# Designing a minibinder for a VapC family toxin

The target is a type II toxin-antitoxin system VapC family toxin from Deinococci, or possibly one domain of it.

Target sequence: MKVLLDTSTLVAAFLTGHPEHEPAFAWLEAILEGEHQGLVSTHTLAELYAVLTRIPSHPALTPDLALRLVEENLRTFTPIPLGPEDYWEALRRLTALGLGGGVVYDALIAQAALKGRADLLLTLNPKDFLRLGEDIAAKVHTPRGKPPT

Starting binder sequence: SESLHTKLVKELRKAMKRLKGPESEQNTLFNVGWLLLKQAKRGKPDEELVREYKRIAKEEFGFSDEEIEKILSIR

Co-folded model of the target and the binder:
Amino acid sequence: MKVLLDTSTLVAAFLTGHPEHEPAFAWLEAILEGEHQGLVSTHTLAELYAVLTRIPSHPALTPDLALRLVEENLRTFTPIPLGPEDYWEALRRLTALGLGGGVVYDALIAQAALKGRADLLLTLNPKDFLRLGEDIAAKVHTPRGKPPT
Amino acid sequence: SESLHTKLVKELRKAMKRLKGPESEQNTLFNVGWLLLKQAKRGKPDEELVREYKRIAKEEFGFSDEEIEKILSIR
């Protein structure tokens, strides 16, 4: 399957103390082993780096280590670029639904899932995506247990 | 058969249990250890990063040389 991982899922995969670490990492590992095709928004690459360099780890993840981790763990992923028309499409979606505020960042991730023709959008925050329209809602999945083979 | 993730987590938990450290404090050792094991599987790991991993594990966490070598030999 083509599987887009949102920022919440990827962050959990990098945090051993996260309650959802194990199911999130199981998906990352399955993708790295070639069982699924991983997709990631180019916007999510920036968000992931920002989070990793801010986490109070011991020792802290330096900028160099954070970049190396993103590169290694996402090396088989297909990055989905978001151009100006993708931003306008996300804004039009929100306007049609009467939604505003910070949900725009979820709408951008959802736009990447549509653009990449993802079968699944993996997130730890399904409610944030379920409200973005039926085309998005049909793709939403929360990591639980082992990924399907 | 156990995944590479499961083997790594088990070895890190075992060493942290001996040292009575919280599991959440090993996040950097997990991530760098995983990176090194994936590099080793495809060829050879970055030797500078291996040395830094050993220094962190030994000097900042108190892992024994035996524990460190066991982690780095996971396949």

All structures here are predicted, and every binding outcome is computed from them rather than measured.

## Binder helices 2 and 3

Problem: How does the binder mutation Asn27Gln, in helix 2, compare with the parent sequence, meaning the best design so far?

Solution: It ranks far worse and is dropped. Asn27 packs against target Leu15 and hydrogen-bonds to Thr16 and Ser57. The longer glutamine variant cannot be placed reliably, so its contacts offer no explanation.

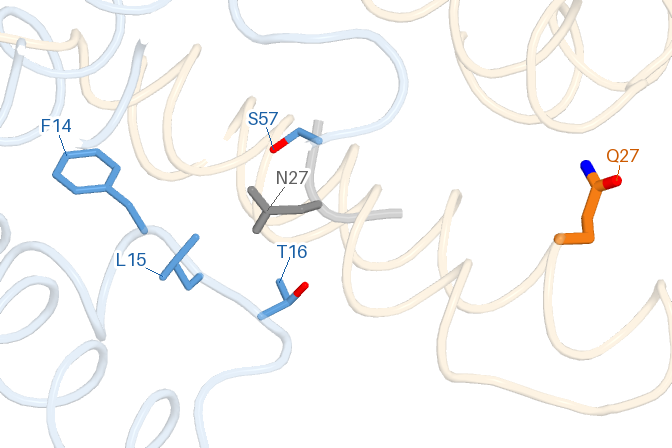
Asn27Gln overlaid on the earlier pose near target Phe14, Leu15, Thr16 and Ser57, with the old side chain gray, the new one orange and target residues blue. These views use one predicted model apiece and draw its polar contacts as dashes; a bond that most other predictions lack is treated as absent in the text.

Problem: What do Asn31Leu and Lys38Ile, both in helix 2, do together?

Solution: The pair is predicted to boost binding and joins the parent sequence. Leu31 trades a hydrogen bond to the target's Phe14 backbone for packing against that residue, and still touches Leu69. Ile38 gives up a salt bridge to target Glu33 but stays against Glu72. Leucine plausibly suits its oily surroundings, though neither mutation can be credited alone.

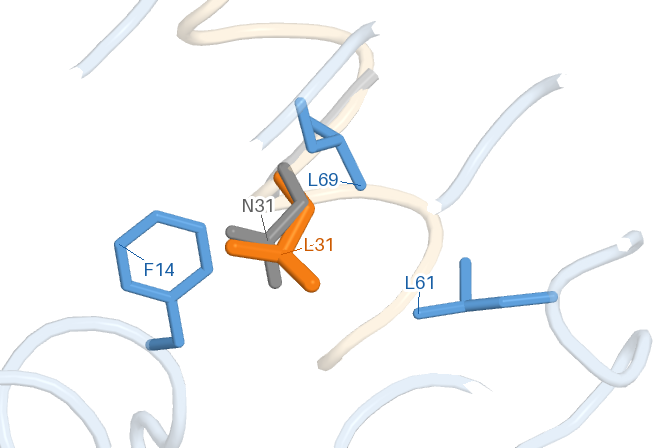
Asn31Leu beside target Phe14, Leu61 and Leu69.

Problem: How does helix 3 respond to Ile56Phe with Glu60Ile?

Solution: This variant ranks worse and is set aside. Position 56 still packs on target Pro59, and Ile60 rests against His58 and Pro59, which glutamate only grazed. However, binder Asn27 loses contacts with target Phe14, Leu15 and Thr16, which may outweigh the added packing.

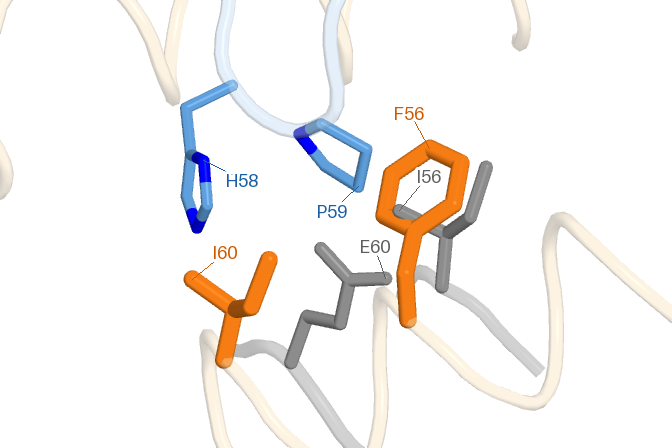
Ile56Phe and Glu60Ile with target His58 and Pro59.

## The target-facing side of helix 2

Problem: What happens when Phe30Tyr adds a hydroxyl?

Solution: The predicted effect is strongly negative, so Phe30 stays. Phenylalanine lies against target Thr16, His21 and Phe25. Tyrosine loses Phe25, and binder Asn27 again sheds contacts, suggesting that the polar tip shifts the fit.

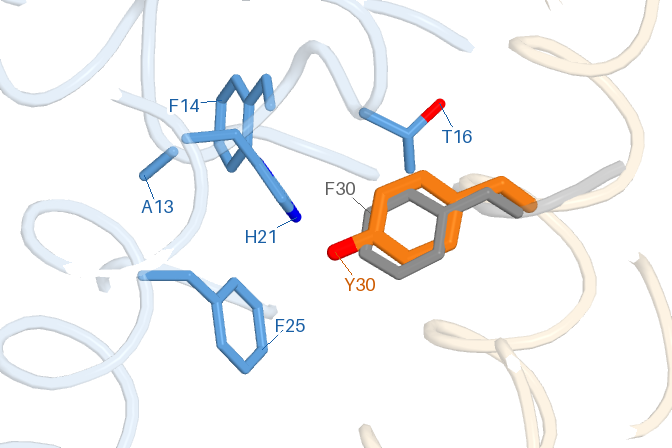
Phe30Tyr among target Thr16, His21 and Phe25.

Problem: How does Leu35Phe fare?

Solution: It ranks far worse and is discarded. Leu35 packs on target Arg68, Leu69 and Glu72, while phenylalanine keeps only Leu69 and Glu72. A rigid ring may fit poorly against this target helix.

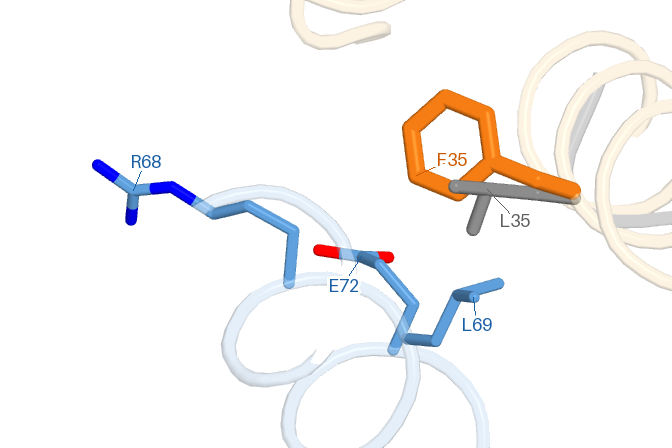
Leu35Phe facing target Arg68, Leu69 and Glu72.

Problem: What follows from removing a charge with Lys41Ile?

Solution: The mutation is predicted to diminish binding sharply, and Lys41 remains. Its salt bridge to target Glu33 disappears, and isoleucine finds no lasting partner. Binder His5 also moves off target His21 and Phe25, so the charge pair may help position the binder.

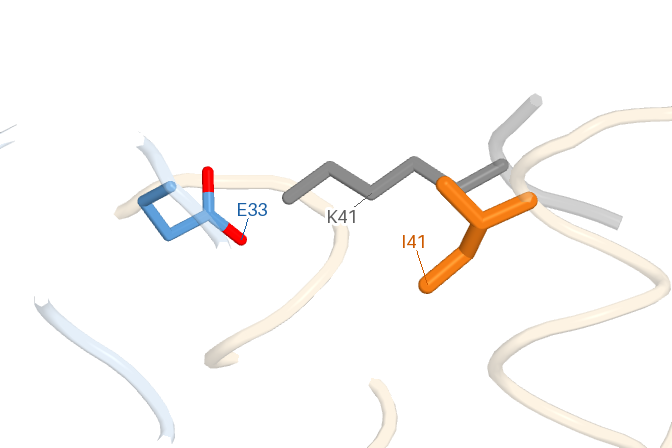
Lys41Ile near target Glu33.

Problem: What do the conservative swaps Leu31Ile and Arg42Lys do?

Solution: Together they rank far worse, and neither is kept. Ile31 touches target Leu61 instead of Phe14, retaining Leu69. Lys42 loses arginine's salt bridge to target Glu72 and its packing on Arg75, yet stays near that positive charge. Either change could be responsible.

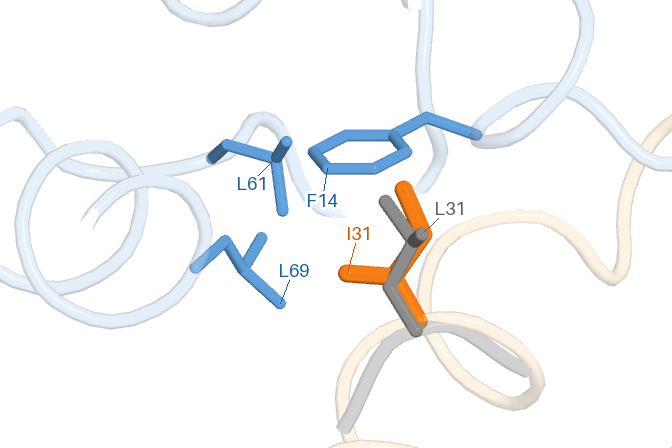
Leu31Ile beside target Phe14, Leu61 and Leu69.

Problem: How does the larger ring of Phe30Trp compare?

Solution: Its predicted effect is negative, though milder than tyrosine's, and the parent sequence stands. Tryptophan preserves the packing on target Thr16, His21 and Phe25, but binder Asn27 loses contacts with Phe14, Leu15 and Thr16. The extra bulk may displace this neighbor.

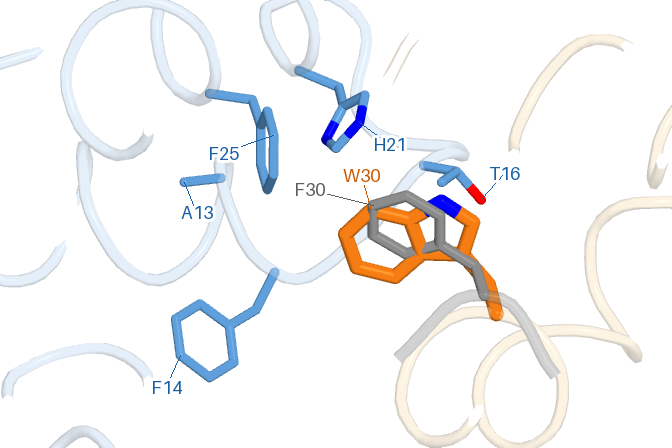
Phe30Trp among target Thr16, His21 and Phe25.

Problem: What does Leu35Pro do in mid-helix?

Solution: It ranks far worse and is dropped. No dependable pose emerges to replace leucine's packing on target Arg68, Leu69 and Glu72. Proline lacks the backbone NH that a helix uses, so it probably distorts helix 2.

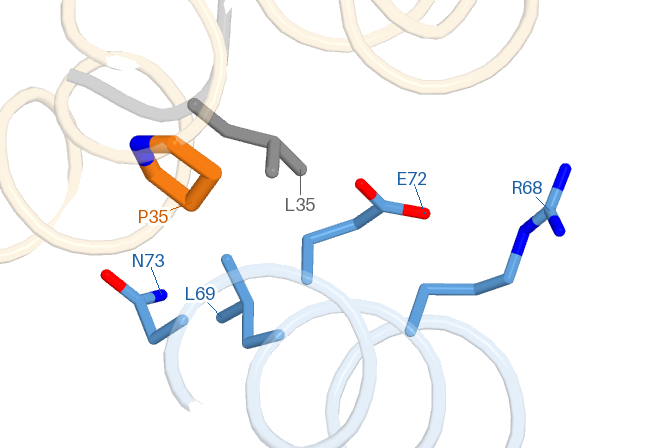
Leu35Pro with target Arg68, Leu69, Glu72 and Asn73.

Problem: What is the effect of Leu31Tyr?

Solution: Predicted binding diminishes greatly, so Leu31 stays. Tyrosine retains target Phe14 and Leu69, adds Leu61 and hydrogen-bonds to the Phe14 backbone. Meanwhile, binder Asn27 loses its own bond to that backbone, and binder Thr28 leaves Leu61. The ring seems to gain contacts at its neighbors' expense.

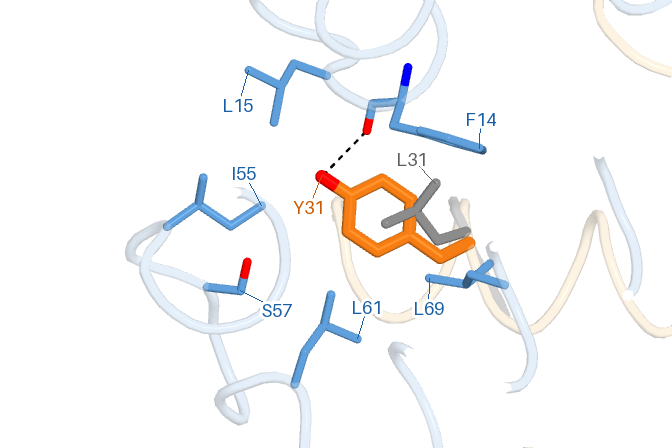
Leu31Tyr near target Phe14, Leu61 and Leu69.

Problem: What happens when Glu25Asp accompanies Phe30Tyr?

Solution: The variant ranks far worse and is not retained. Either acid at binder position 25 only brushes the target loop around His58. Tyr30 again misses target Phe25, so the shorter acid apparently offers no rescue.

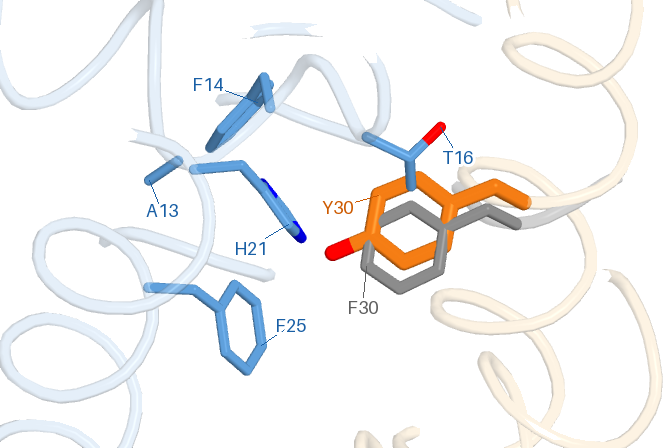
Phe30Tyr with target Thr16, His21 and Phe25.

## Helix 1 and the start of helix 2

Problem: How does His5Tyr, in helix 1, fare?

Solution: The predicted effect is positive, and Tyr5 enters the parent sequence. Like histidine, it hydrogen-bonds to target His21 and packs on Phe25. It adds packing on His21 and Glu22, and its backbone bonds to Glu29. The larger ring likely covers more surface while preserving the polar link.

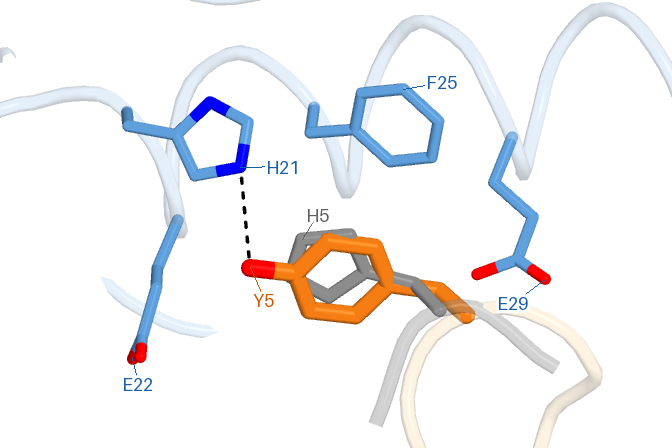
His5Tyr against target His21, Glu22, Phe25 and Glu29.

Problem: What does Asn27Gln do now, alongside Ile38Met?

Solution: The pair ranks worse and is left behind. Gln27 keeps the hydrogen bonds to target Phe14 and Thr16 and adds packing on Leu15, Ile55 and Ser57. Met38 touches target Glu72 and Asn73, as isoleucine does. Binder Trp34 loses target Leu32, but the contacts do not clearly explain the decline.

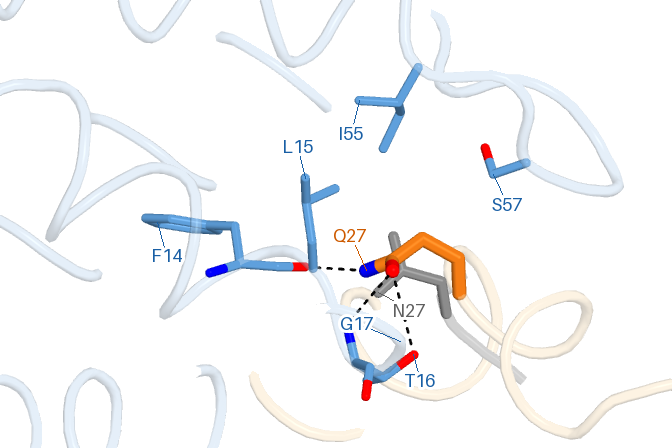
Asn27Gln near target Phe14, Leu15, Thr16, Ile55 and Ser57.

Problem: And if Asn27Gln comes with Glu23Asp and Gln26Met?

Solution: This combination is predicted to boost binding and becomes the parent sequence. Binder positions 23 and 26 make no consistent target contact before or after. Gln27 keeps the bonds to target Phe14 and Thr16 and packs on Leu15 and Ser57. New hydrogen bonds join binder Ser3, Thr28 and Glu60 to target Glu29, Ser57 and His58, respectively. Glutamine's value appears to depend on context, and no single mutation earns the credit.

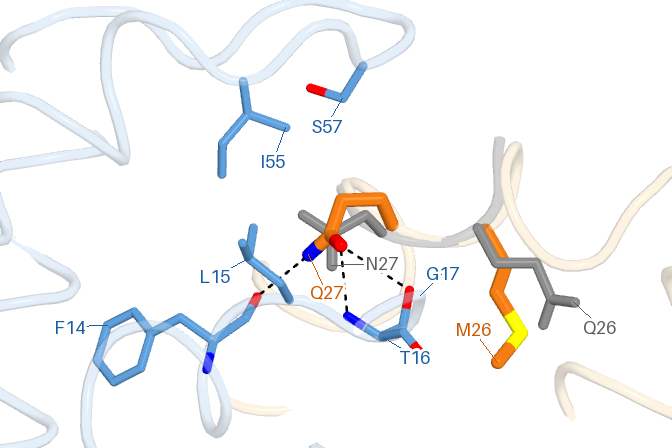
Asn27Gln and Gln26Met with target Phe14, Leu15, Thr16 and Ser57.

## Helix 2 and its flanking helices

Problem: How do Gln27Met, Leu35Ile and Glu60Ser perform together?

Solution: They rank far worse, and none is carried forward. Met27 packs on target Leu15 and Ile55 but lacks the amide that bonded to Phe14 and Thr16, a plausible cost. Ile35 adds target Arg68, while Ser60 bonds to His58 through its backbone. The binder's N-terminus also releases target Glu29.

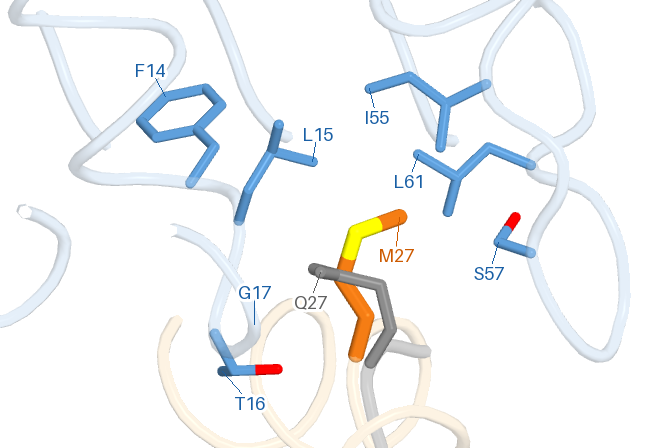
Gln27Met near target Phe14, Leu15, Thr16 and Ile55.

Problem: What results from Leu35Pro with Arg42Leu?

Solution: The predicted effect is heavily negative, leaving the parent sequence unchanged. Pro35 retains target Glu72 but loses Leu69, and Leu42 forfeits the Glu72 salt bridge. Binder Arg13 also parts from target Glu22. Helix distortion and lost charge pairing may both contribute.

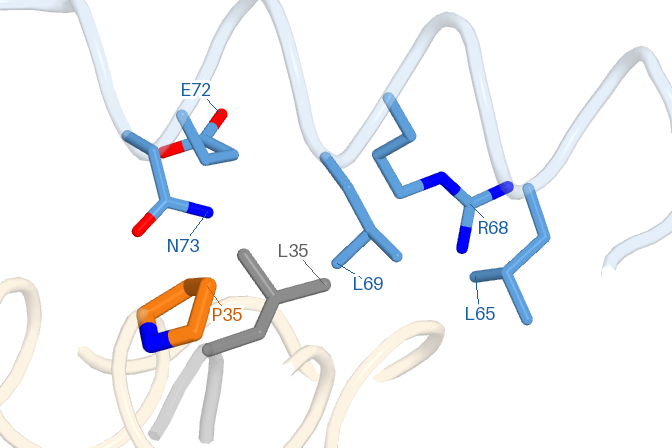
Leu35Pro facing target Leu69 and Glu72.

Problem: What does a positive charge from Leu35Arg do?

Solution: The variant ranks far worse and is discarded. Leucine packs on target Leu69 and Glu72, whereas arginine yields no trustworthy pose. Although Glu72 is acidic, a long cation may sit badly beside Leu69 and Arg68.

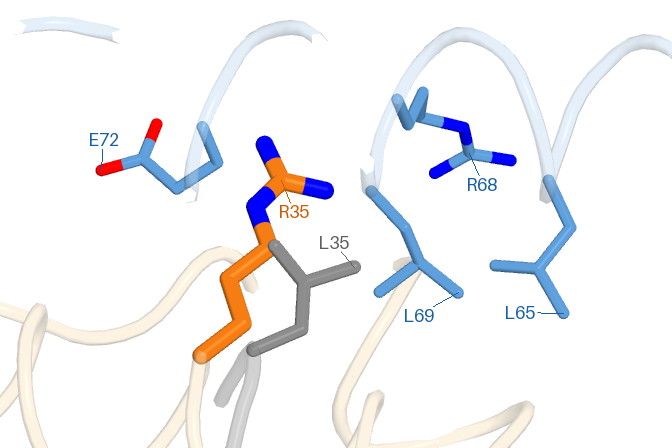
Leu35Arg with target Leu65, Arg68, Leu69 and Glu72.

Problem: What comes of Tyr5Phe, Gln27Ser and Val32Tyr?

Solution: The trio is predicted to diminish binding markedly and is dropped. Phe5 still packs on target His21 and Phe25 but has no hydroxyl to bond with His21. The short Ser27 keeps only a bond to target Thr16, and Tyr32 touches Leu65 as valine does. Lost hydrogen bonds may matter, but the effects cannot be separated.

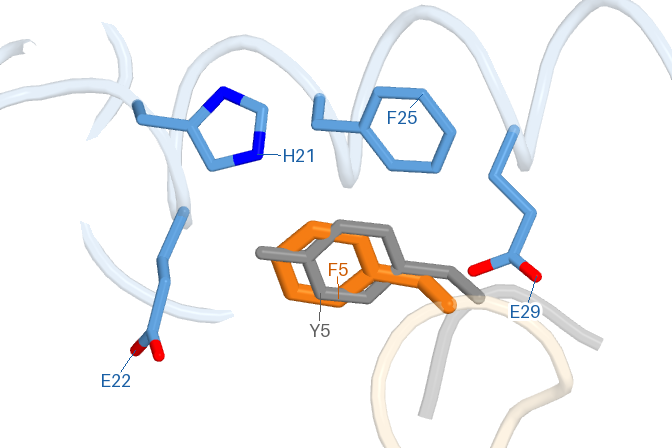
Tyr5Phe against target His21, Glu22, Phe25 and Glu29.

Problem: How do Arg13His, Leu31Met and Val32Ala fare?

Solution: They rank far worse, so the parent sequence stays. In it, Arg13 pairs with target Glu22, Leu31 packs on Phe14 and Leu69, and Val32 meets Leu65. The variant's placement is too uncertain to show which change matters.

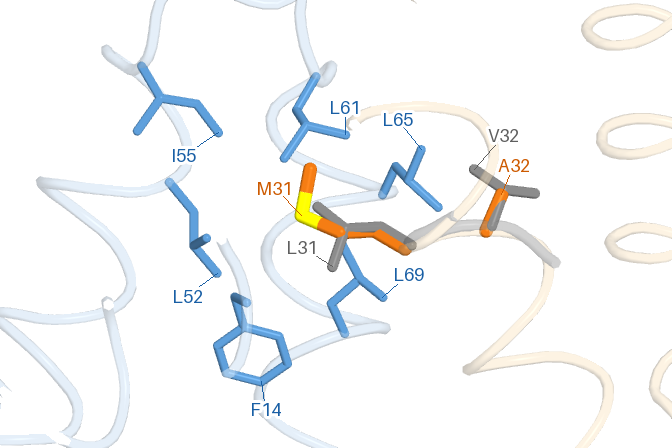
Leu31Met and Val32Ala near target Phe14, Leu65 and Leu69.

## What the target wants from a binder

The best design carries His5Tyr, Glu23Asp, Gln26Met, Asn27Gln, Asn31Leu and Lys38Ile. It ranks far better than the start, with a confidently predicted interface.

Final binder sequence: SESLYTKLVKELRKAMKRLKGPDSEMQTLFLVGWLLLIQAKRGKPDEELVREYKRIAKEEFGFSDEEIEKILSIR

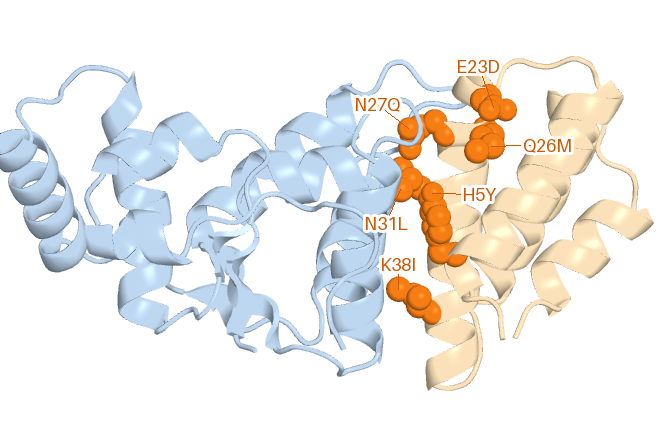
The final complex, with the target pale blue, the binder pale orange and side chains that differ from the start as orange spheres.

The predictions favor a closely fitted hydrophobic face on helix 2. It needs phenylalanine at 30 against target Thr16, His21 and Phe25, leucine at 31 against Phe14 and Leu69, and leucine at 35 against Leu69 and Glu72. Binder Val32, Trp34 and Ile38 complete this face, though their individual contributions are untested.

Around it, the models favor tyrosine at 5 for target His21 and Phe25, and an amide at 27 for Phe14 and Thr16, with glutamine helping only in the company of Asp23 and Met26. The best design also keeps binder Arg13, Lys41 and Arg42 opposite target Glu22, Glu33 and Glu72, respectively. Of these, only Lys41 is tested alone.

The predictions argue against larger rings at 30, tyrosine at 31, and phenylalanine, proline or arginine at 35. They also discourage giving up the Lys41 salt bridge or adding contacts at the expense of position 27's hydrogen bonds.